The target was the plasmid mobilization relaxosome protein MobC, from Bacteroidota.

Target sequence: MTRPVKDETEKQNTVLPPIRCTVYEKAQISQKAEQSGMTLSEYVRQMALKGKIVIKQSLVEFTYFDQLRKIGVNINQQTRQLNATGIVPEQLPRLWEKLEELMDKMLESK

Starting binder: DEDEEEEEEEAEERILLELVHFLMIRLVRAMAASTSDPAIQKQLQELAEAFENAEPSPESIRAFKEQMRRIRSQ

Co-folded model of the target and the binder:
């Protein structure tokens, strides 16, 4: 018995459940672990222990930015189709409704 | 601390308002390009230009939304 309290808190004798990911996610995480000089398992453990999670206010703002980004992409797609074909896309009224709904939510929080 | 949080929230709100302002102008111009009624097209083009010259704010966005509603109800 060297140090019972530290031995108990320092033992790595349990296993987290398996984590499913895509092939591309695995390659990216493995690359980051290698660049950090860590095994994959150690890298994931360190990121989970030392990382920060965006919660509450930042998550709400990220949701607004993500929705606006998707609307912007859709506007660009509809504009390219209109310019290329001359055919009016059916999605323009839906995009306005979605943008209007988002505007209402943003202005209501004020 | 509280002053810094308030400044960050105001900056993030301003960025959101600027993005909404940008997207509204782009969307209205796309709708104007897709409209065959010359009177509606002219109103949409004029609205987009007026809004582009306005400062992004809750007030200008509310005014823009109301004008768009009137044009679409024709």
């Amino acid at each position: 018995m060297t140090r019972p309290v530290k031995d108990e808190t320092e033992k790595q004798n349990t296993v987290l459940p398996p984590i499913r990911c895509t092939v591309y996610e695995k390659a990216q995480i493995s690359q980051k672990a290698e660049q950090s000089g860590m095994t994959l398992s150690e890298y994931v453990r360190q990121m989970a222990l030392k990382g920060k999670i965006v919660i509450k206010q930042s998550l709400v703002e990220f949701t607004y930015f993500d929705q606006l980004r998707k609307i912007g992409v859709n506007i660009n797609q509809q504009t390219r189709q209109l310019n290329a074909t001359g055919i009016v896309p059916e999605q323009l009224p839906r995009l306005w409704e979605k943008l209007e709904e988002l505007m209402d939510k943003m202005l209501e929080s004020k | 601390d509280e002053d810094e949080e308030e400044e960050e929230e105001e900056a993030e709100e301003r960025i959101l308002l600027e993005l909404v302002h940008f997207l509204m102008i782009r969307l209205v111009r796309a709708m104007a390009a897709s409209t065959s009624d010359p009177a509606i097209q002219k109103q949409l083009q004029e609205l987009a230009e007026a809004f582009e010259n306005a400062e992004p704010s809750p007030e200008s966005i509310r005014a823009f939304k109301e004008q768009m509603r009137r044009i679409r109800s024709q």

All structures and binding outcomes here were predicted by computation, and none came from an assay.

## Design 1

E12A/L27A removed a binder charge near the target's like-charged E61 and shortened a leucine lying against the target's I75, L95 and W96. In silico, the pair lowered affinity, so the starting binder remained the working design. No reliable complex emerged, perhaps because alanine left that hydrophobic patch unfilled.

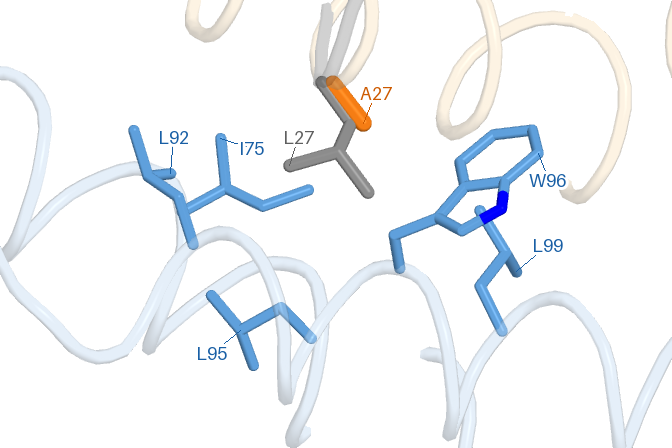
L27A overlaid on the earlier pose near I75, L95 and W96, with the old side chain gray, the new one orange and target residues blue. These views use one predicted model apiece and draw its polar contacts as dashes; a bond that most other predictions lack is treated as absent in the text.

## Design 2

L16A/L23K/A33G/F64R changed binder residues touching the target's Y64, F65 and M106 (L16), L68 (L23), L82 (A33, faintly) and W96 (F64). Predicted binding suffered, and the binder's placement became uncertain. Giving up three large hydrophobic side chains at once was a plausible cause.

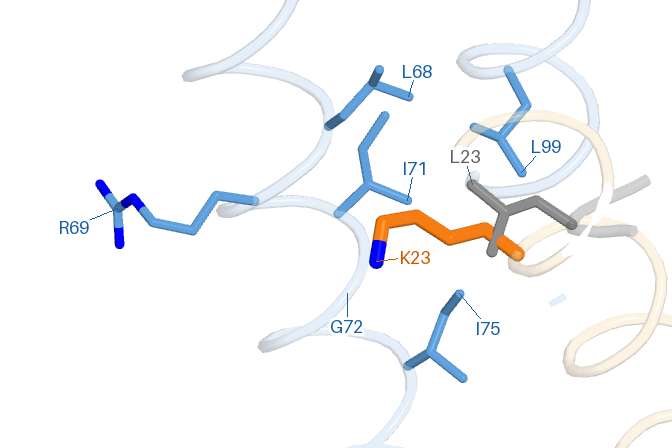
L23K near the target's L68, I75 and L99.

## Design 3

L23Y/S34Y put tyrosines where the binder met the target's L68 and V88, respectively. Against the working design, the modelled hold was looser. No dependable pose was found, and either ring may have been too bulky.

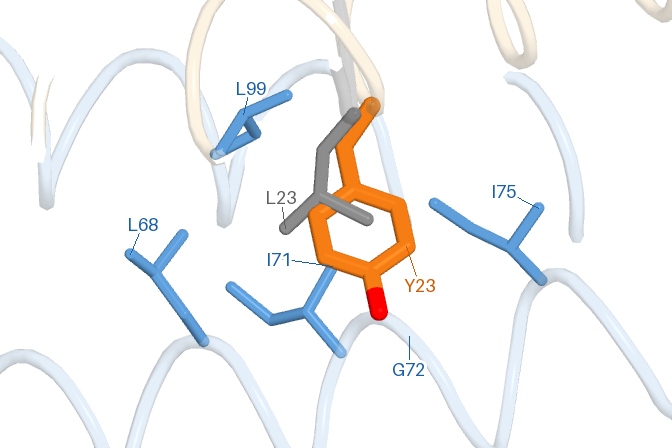
L23Y beside the target's L68, I71 and I75.

## Design 4

E12L/L27V/P58N/R62F altered the binder's charge near target E61, its leucine against I75, L95 and W96, and two third-helix residues resting on L107. Computed affinity fell, with no trustworthy pose. Valine may have had too little reach, though the other mutations could equally have been responsible.

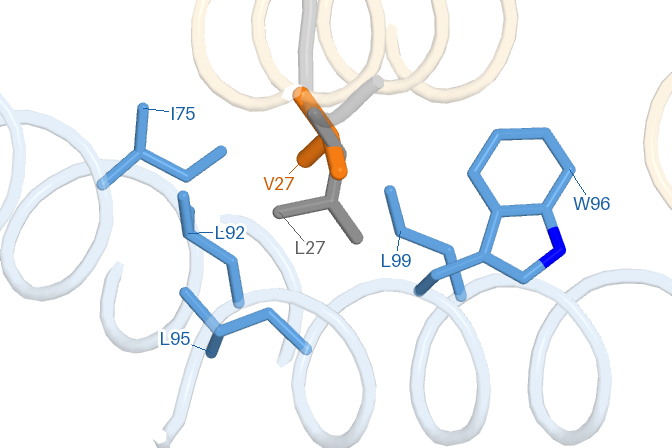
L27V with the target's I75, L95 and W96.

## Design 5

L16F/L23F/R26H/P58M enlarged the binder leucines facing the target's Y64, F65, M106 and L68. It also replaced R26, hydrogen-bonded to target N76, and P58, next to target L107. Binding was predicted to weaken, and the arrangement was unresolved. Two rigid rings might have crowded the interface.

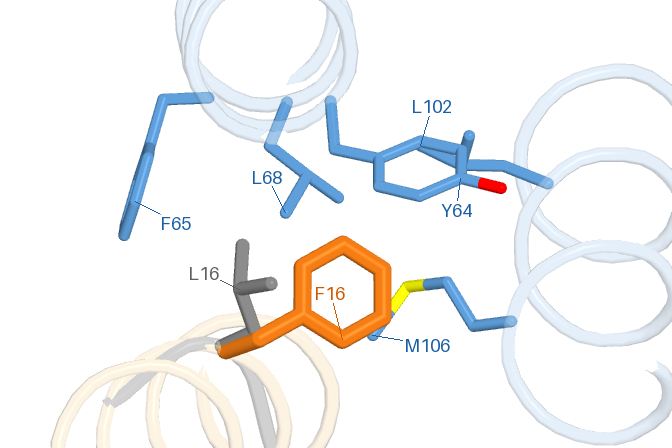
L16F overlaid on the earlier pose by the target's Y64, F65 and M106.

## Design 6

L27W/R72V changed two binder neighbours of the target's W96, with L27 also reaching I75 and L95. The predicted grip was looser than the working design's, without a credible pose. Smaller and larger replacements of L27 had now both lost, suggesting that leucine fitted well, although none was tested alone.

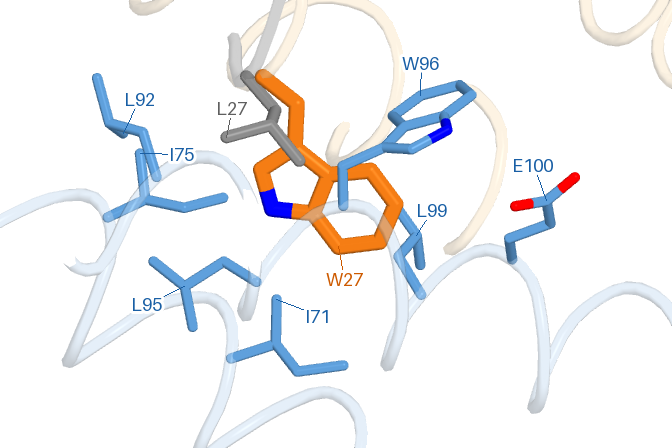
L27W overlaid on the earlier pose among the target's I75, L95 and W96.

## Design 7

L17V/A30G/P58E/R62G altered the binder's L17, which had no lasting target contact, A30, against target L92, and P58 and R62, against target L107. In silico, affinity dropped and docking was unreliable. The two glycines may have destabilized their helices while removing contact surface.

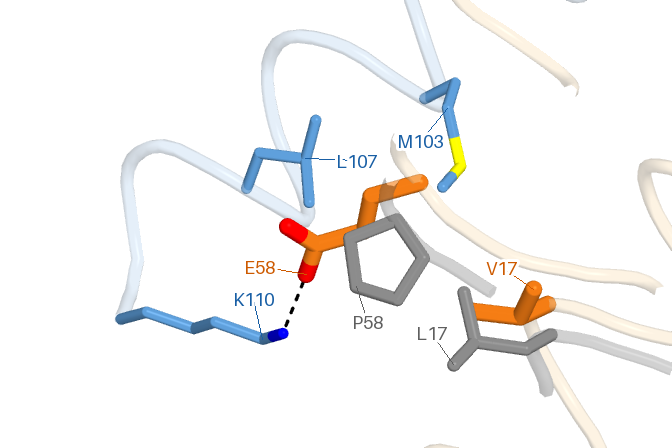
P58E and L17V near the target's M103, L107 and K110.

## Design 8

E13D/V28Y shortened the binder's salt-bridge partner for target K110 and enlarged a valine that grazed target W96. Modelled binding suffered, with no convincing complex. Tyrosine's bulk or aspartate's weaker preference for helices could have been responsible.

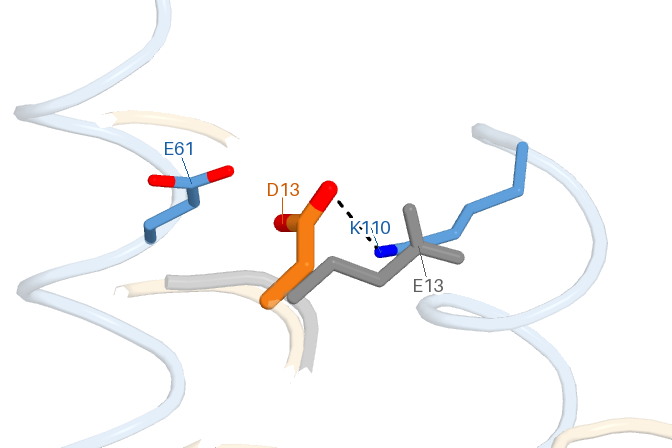
E13D with the target's E61 and K110.

## Design 9

V28E/M31H replaced binder residues that brushed the target's W96 and, for M31, also L92. Relative to the working design, the computed hold was weaker and the pose uncertain. Polar groups probably suited this hydrophobic edge poorly.

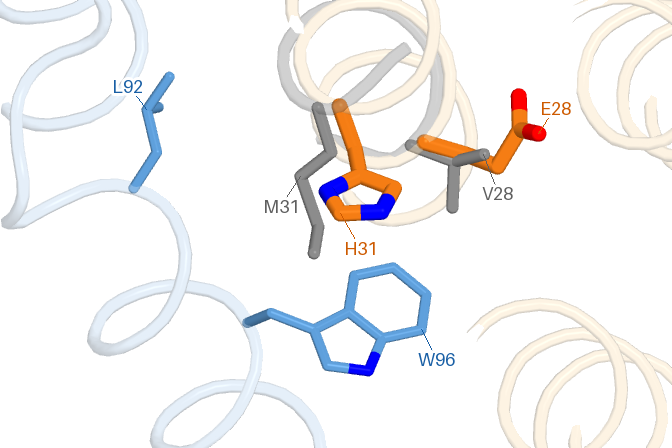
M31H and V28E by the target's L92 and W96.

## Design 10

E13R/I61T reversed the binder charge paired with target K110 and changed an isoleucine lightly touching target M103 and L107. Predicted affinity was about the same, and the working design stayed.

Binder R13 hydrogen-bonded to the target's S109 and M106 backbone, T61 settled against target M103, and binder R69 gained a salt bridge to target E100. These contacts may have offset the lost K110 pairing.

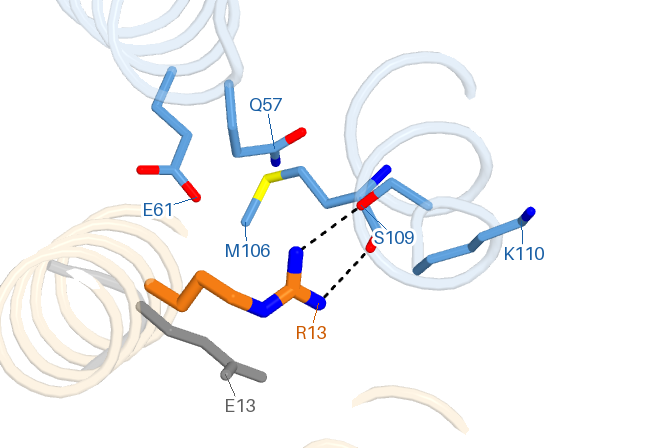
E13R near the target's M106, S109 and K110.

## Design 11

L23D/A30L changed the first-helix binder residues contacting the target's L68 and L92, respectively. Predicted binding improved greatly, and this became the working design.

L30 spanned the target's Q78, T79 and L92, while D23 lay against I75 and L99. Binder R26 gained contact with target I75 and binder I61 with target M103, while binder E13 no longer rested against K110. Leucine plausibly filled space that alanine had left empty. The contacts did not explain why aspartate was tolerated among hydrophobic neighbours, and neither mutation was tested alone.

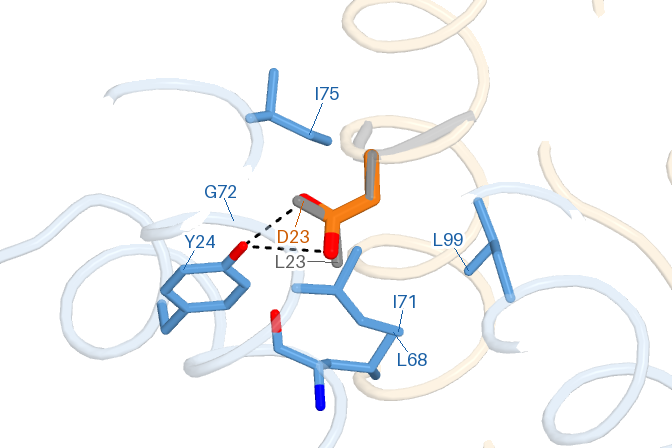
L23D near the target's L68, I75 and L99, with the old binder overlaid on the new pose.

## Design 12

L16M/A33Y changed a binder leucine now against the target's E61, Y64 and F65, and an alanine skimming L82. The modelled hold was looser than the working design's.

M16 met the target's F65, L68 and M106, and Y33 leaned on L82. Binder V28 and M31 gained contact with target W96, and R72 bridged to target E97, but binder E12 and L19 lost their packing against E61 and L68. The gains apparently did not repay this rearrangement around position 16.

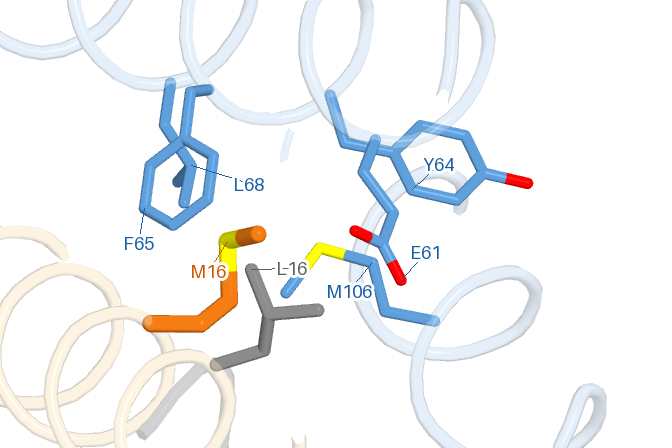
L16M among the target's Y64, F65, L68 and M106.

## Design 13

E12T/L17D replaced the binder glutamate pressed against target E61 and a leucine only just reaching target M106. In silico, affinity rose, and both mutations were carried forward.

T12 contacted the target's E61 and F65, and D17 formed a salt bridge with K110, although binder P58 lost its contact with L107. Relieved repulsion and the new charge pair could each have helped.

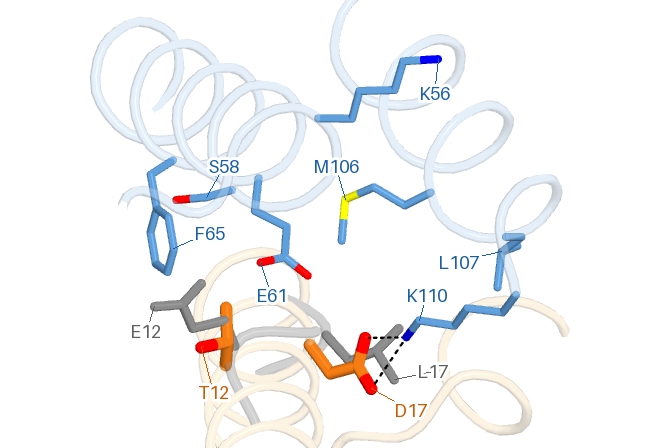
E12T and L17D with the target's E61, F65 and K110.

## Design 14

D23E/R26K/L30S/K65E changed four binder residues. D23 touched target I75 and L99, while R26 touched I75 and hydrogen-bonded to N76 and the G72 backbone. L30 covered target Q78, T79 and L92, and K65 lay along E100 and M103 with a salt bridge to D104.

Predicted binding suffered badly, leaving no reliable pose. Serine probably gave up leucine's packing, and E65 would have faced two acidic target residues.

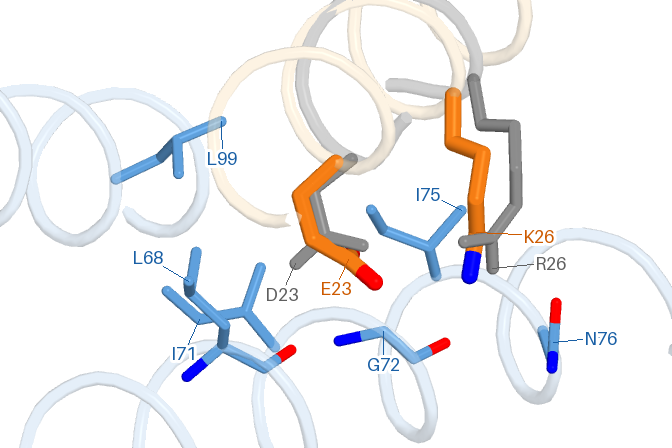
D23E and R26K overlaid on the earlier pose near the target's I75, N76 and L99.

## Design 15

R26H/L30Q replaced the binder arginine engaging the target's G72, I75 and N76, and the leucine against Q78, T79 and L92. The computed hold was far looser than the working design's, and the pose was doubtful. Both designs with a polar residue at 30 had lost heavily, suggesting a hydrophobic requirement, though both also changed R26.

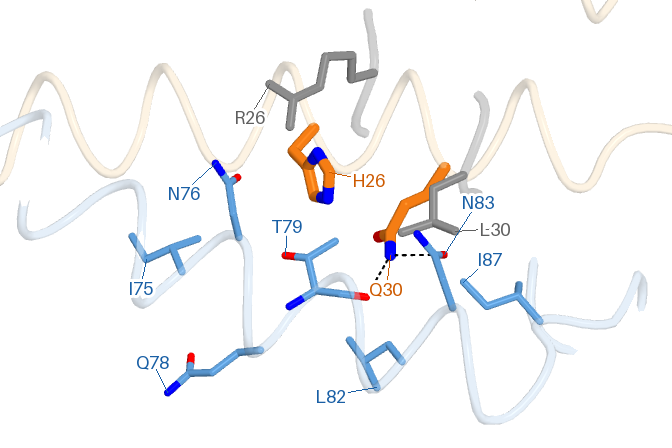
L30Q and R26H near the target's N76, Q78 and T79.

## Design 16

E13Q/R26Q/A54K/I61L changed the binder's E13, now near the like charge of target E61, and R26, at target G72, I75 and N76. It also changed A54, a loop residue without steady target contact, and I61, against target M103. Predicted affinity increased, making this the working design.

Q13 and K54 made no lasting contact, Q26 only brushed I75, and L61 stayed on M103. Binder M24 and V28 gained contact with target W96 and P58 regained L107, while D23 lost I75. Reduced repulsion and better hydrophobic seating may have contributed. R26's hydrogen bonds appeared dispensable, pointing toward L30 as the costlier loss in the previous two designs.

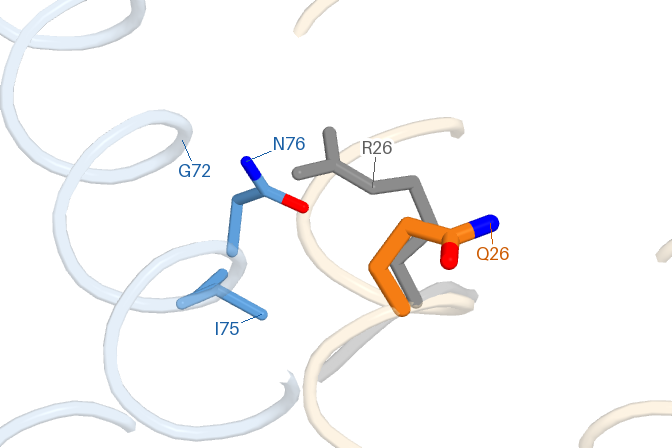
R26Q by the target's G72, I75 and N76.

## Design 17

S34A/P58A changed a binder serine at the fringe of the target's L82, V88, P89 and L92, and the proline against L107. Modelled binding weakened, and neither mutation was kept.

A34 settled against target V88, but A58 hardly reached L107. Binder V28 and F64 lost contact with target W96, and R72 lost its salt bridge to E97. Removing proline may have shifted the third helix.

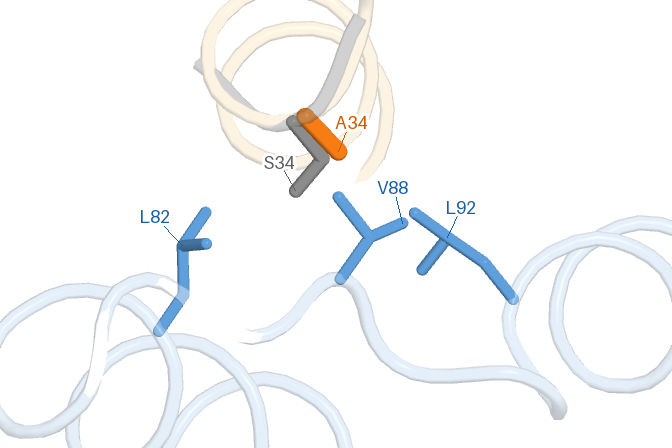
S34A near the target's L82, V88 and L92, with the old binder overlaid on the new pose.

## The final design and what the target wanted

Design 16 was the best overall, carrying E12T/E13Q/L17D/L23D/R26Q/A30L/A54K/I61L. It had a confidently modelled interface and far better predicted binding than the starting binder.

Final binder: DEDEEEEEEEATQRILDELVHFDMIQLVRLMAASTSDPAIQKQLQELAEAFENKEPSPESLRAFKEQMRRIRSQ

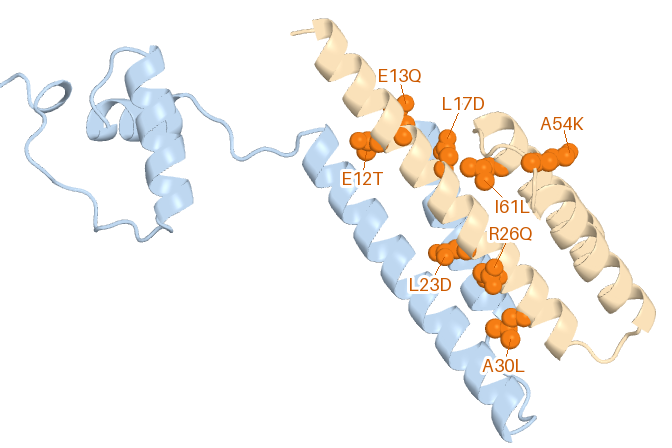
The final complex, with the target pale blue, the binder pale orange and side chains changed from the start as orange spheres.

The predictions favored a largely hydrophobic face on the binder's first helix. I15, L16, L19 and V20 covered the target surface around F65, L68 and M106. M24, L27, V28 and M31 met the patch around L92, W96 and L99, and L30 extended it to Q78 and T79. Leucine was the preferred residue at 16, 27 and 30, with the unexplained aspartate at 23.

On the third helix, the predictions favored P58 and R62 against target L107, leucine at 61 against M103, and F64 and M68 against W96. Positive K65 and R72 complemented the target's D104 and E97. Neutral polar residues at binder 12 and 13 suited the area near target E61. D17 was retained, though its K110 salt bridge was not among the final contacts.

The predictions disfavored aromatic residues at binder 16, 23 and 27, shrinking L27, glycine or polar residues at 30, acid at 65 and replacing P58. Every mutation was tested alongside others, so these preferences remained inferences from combinations.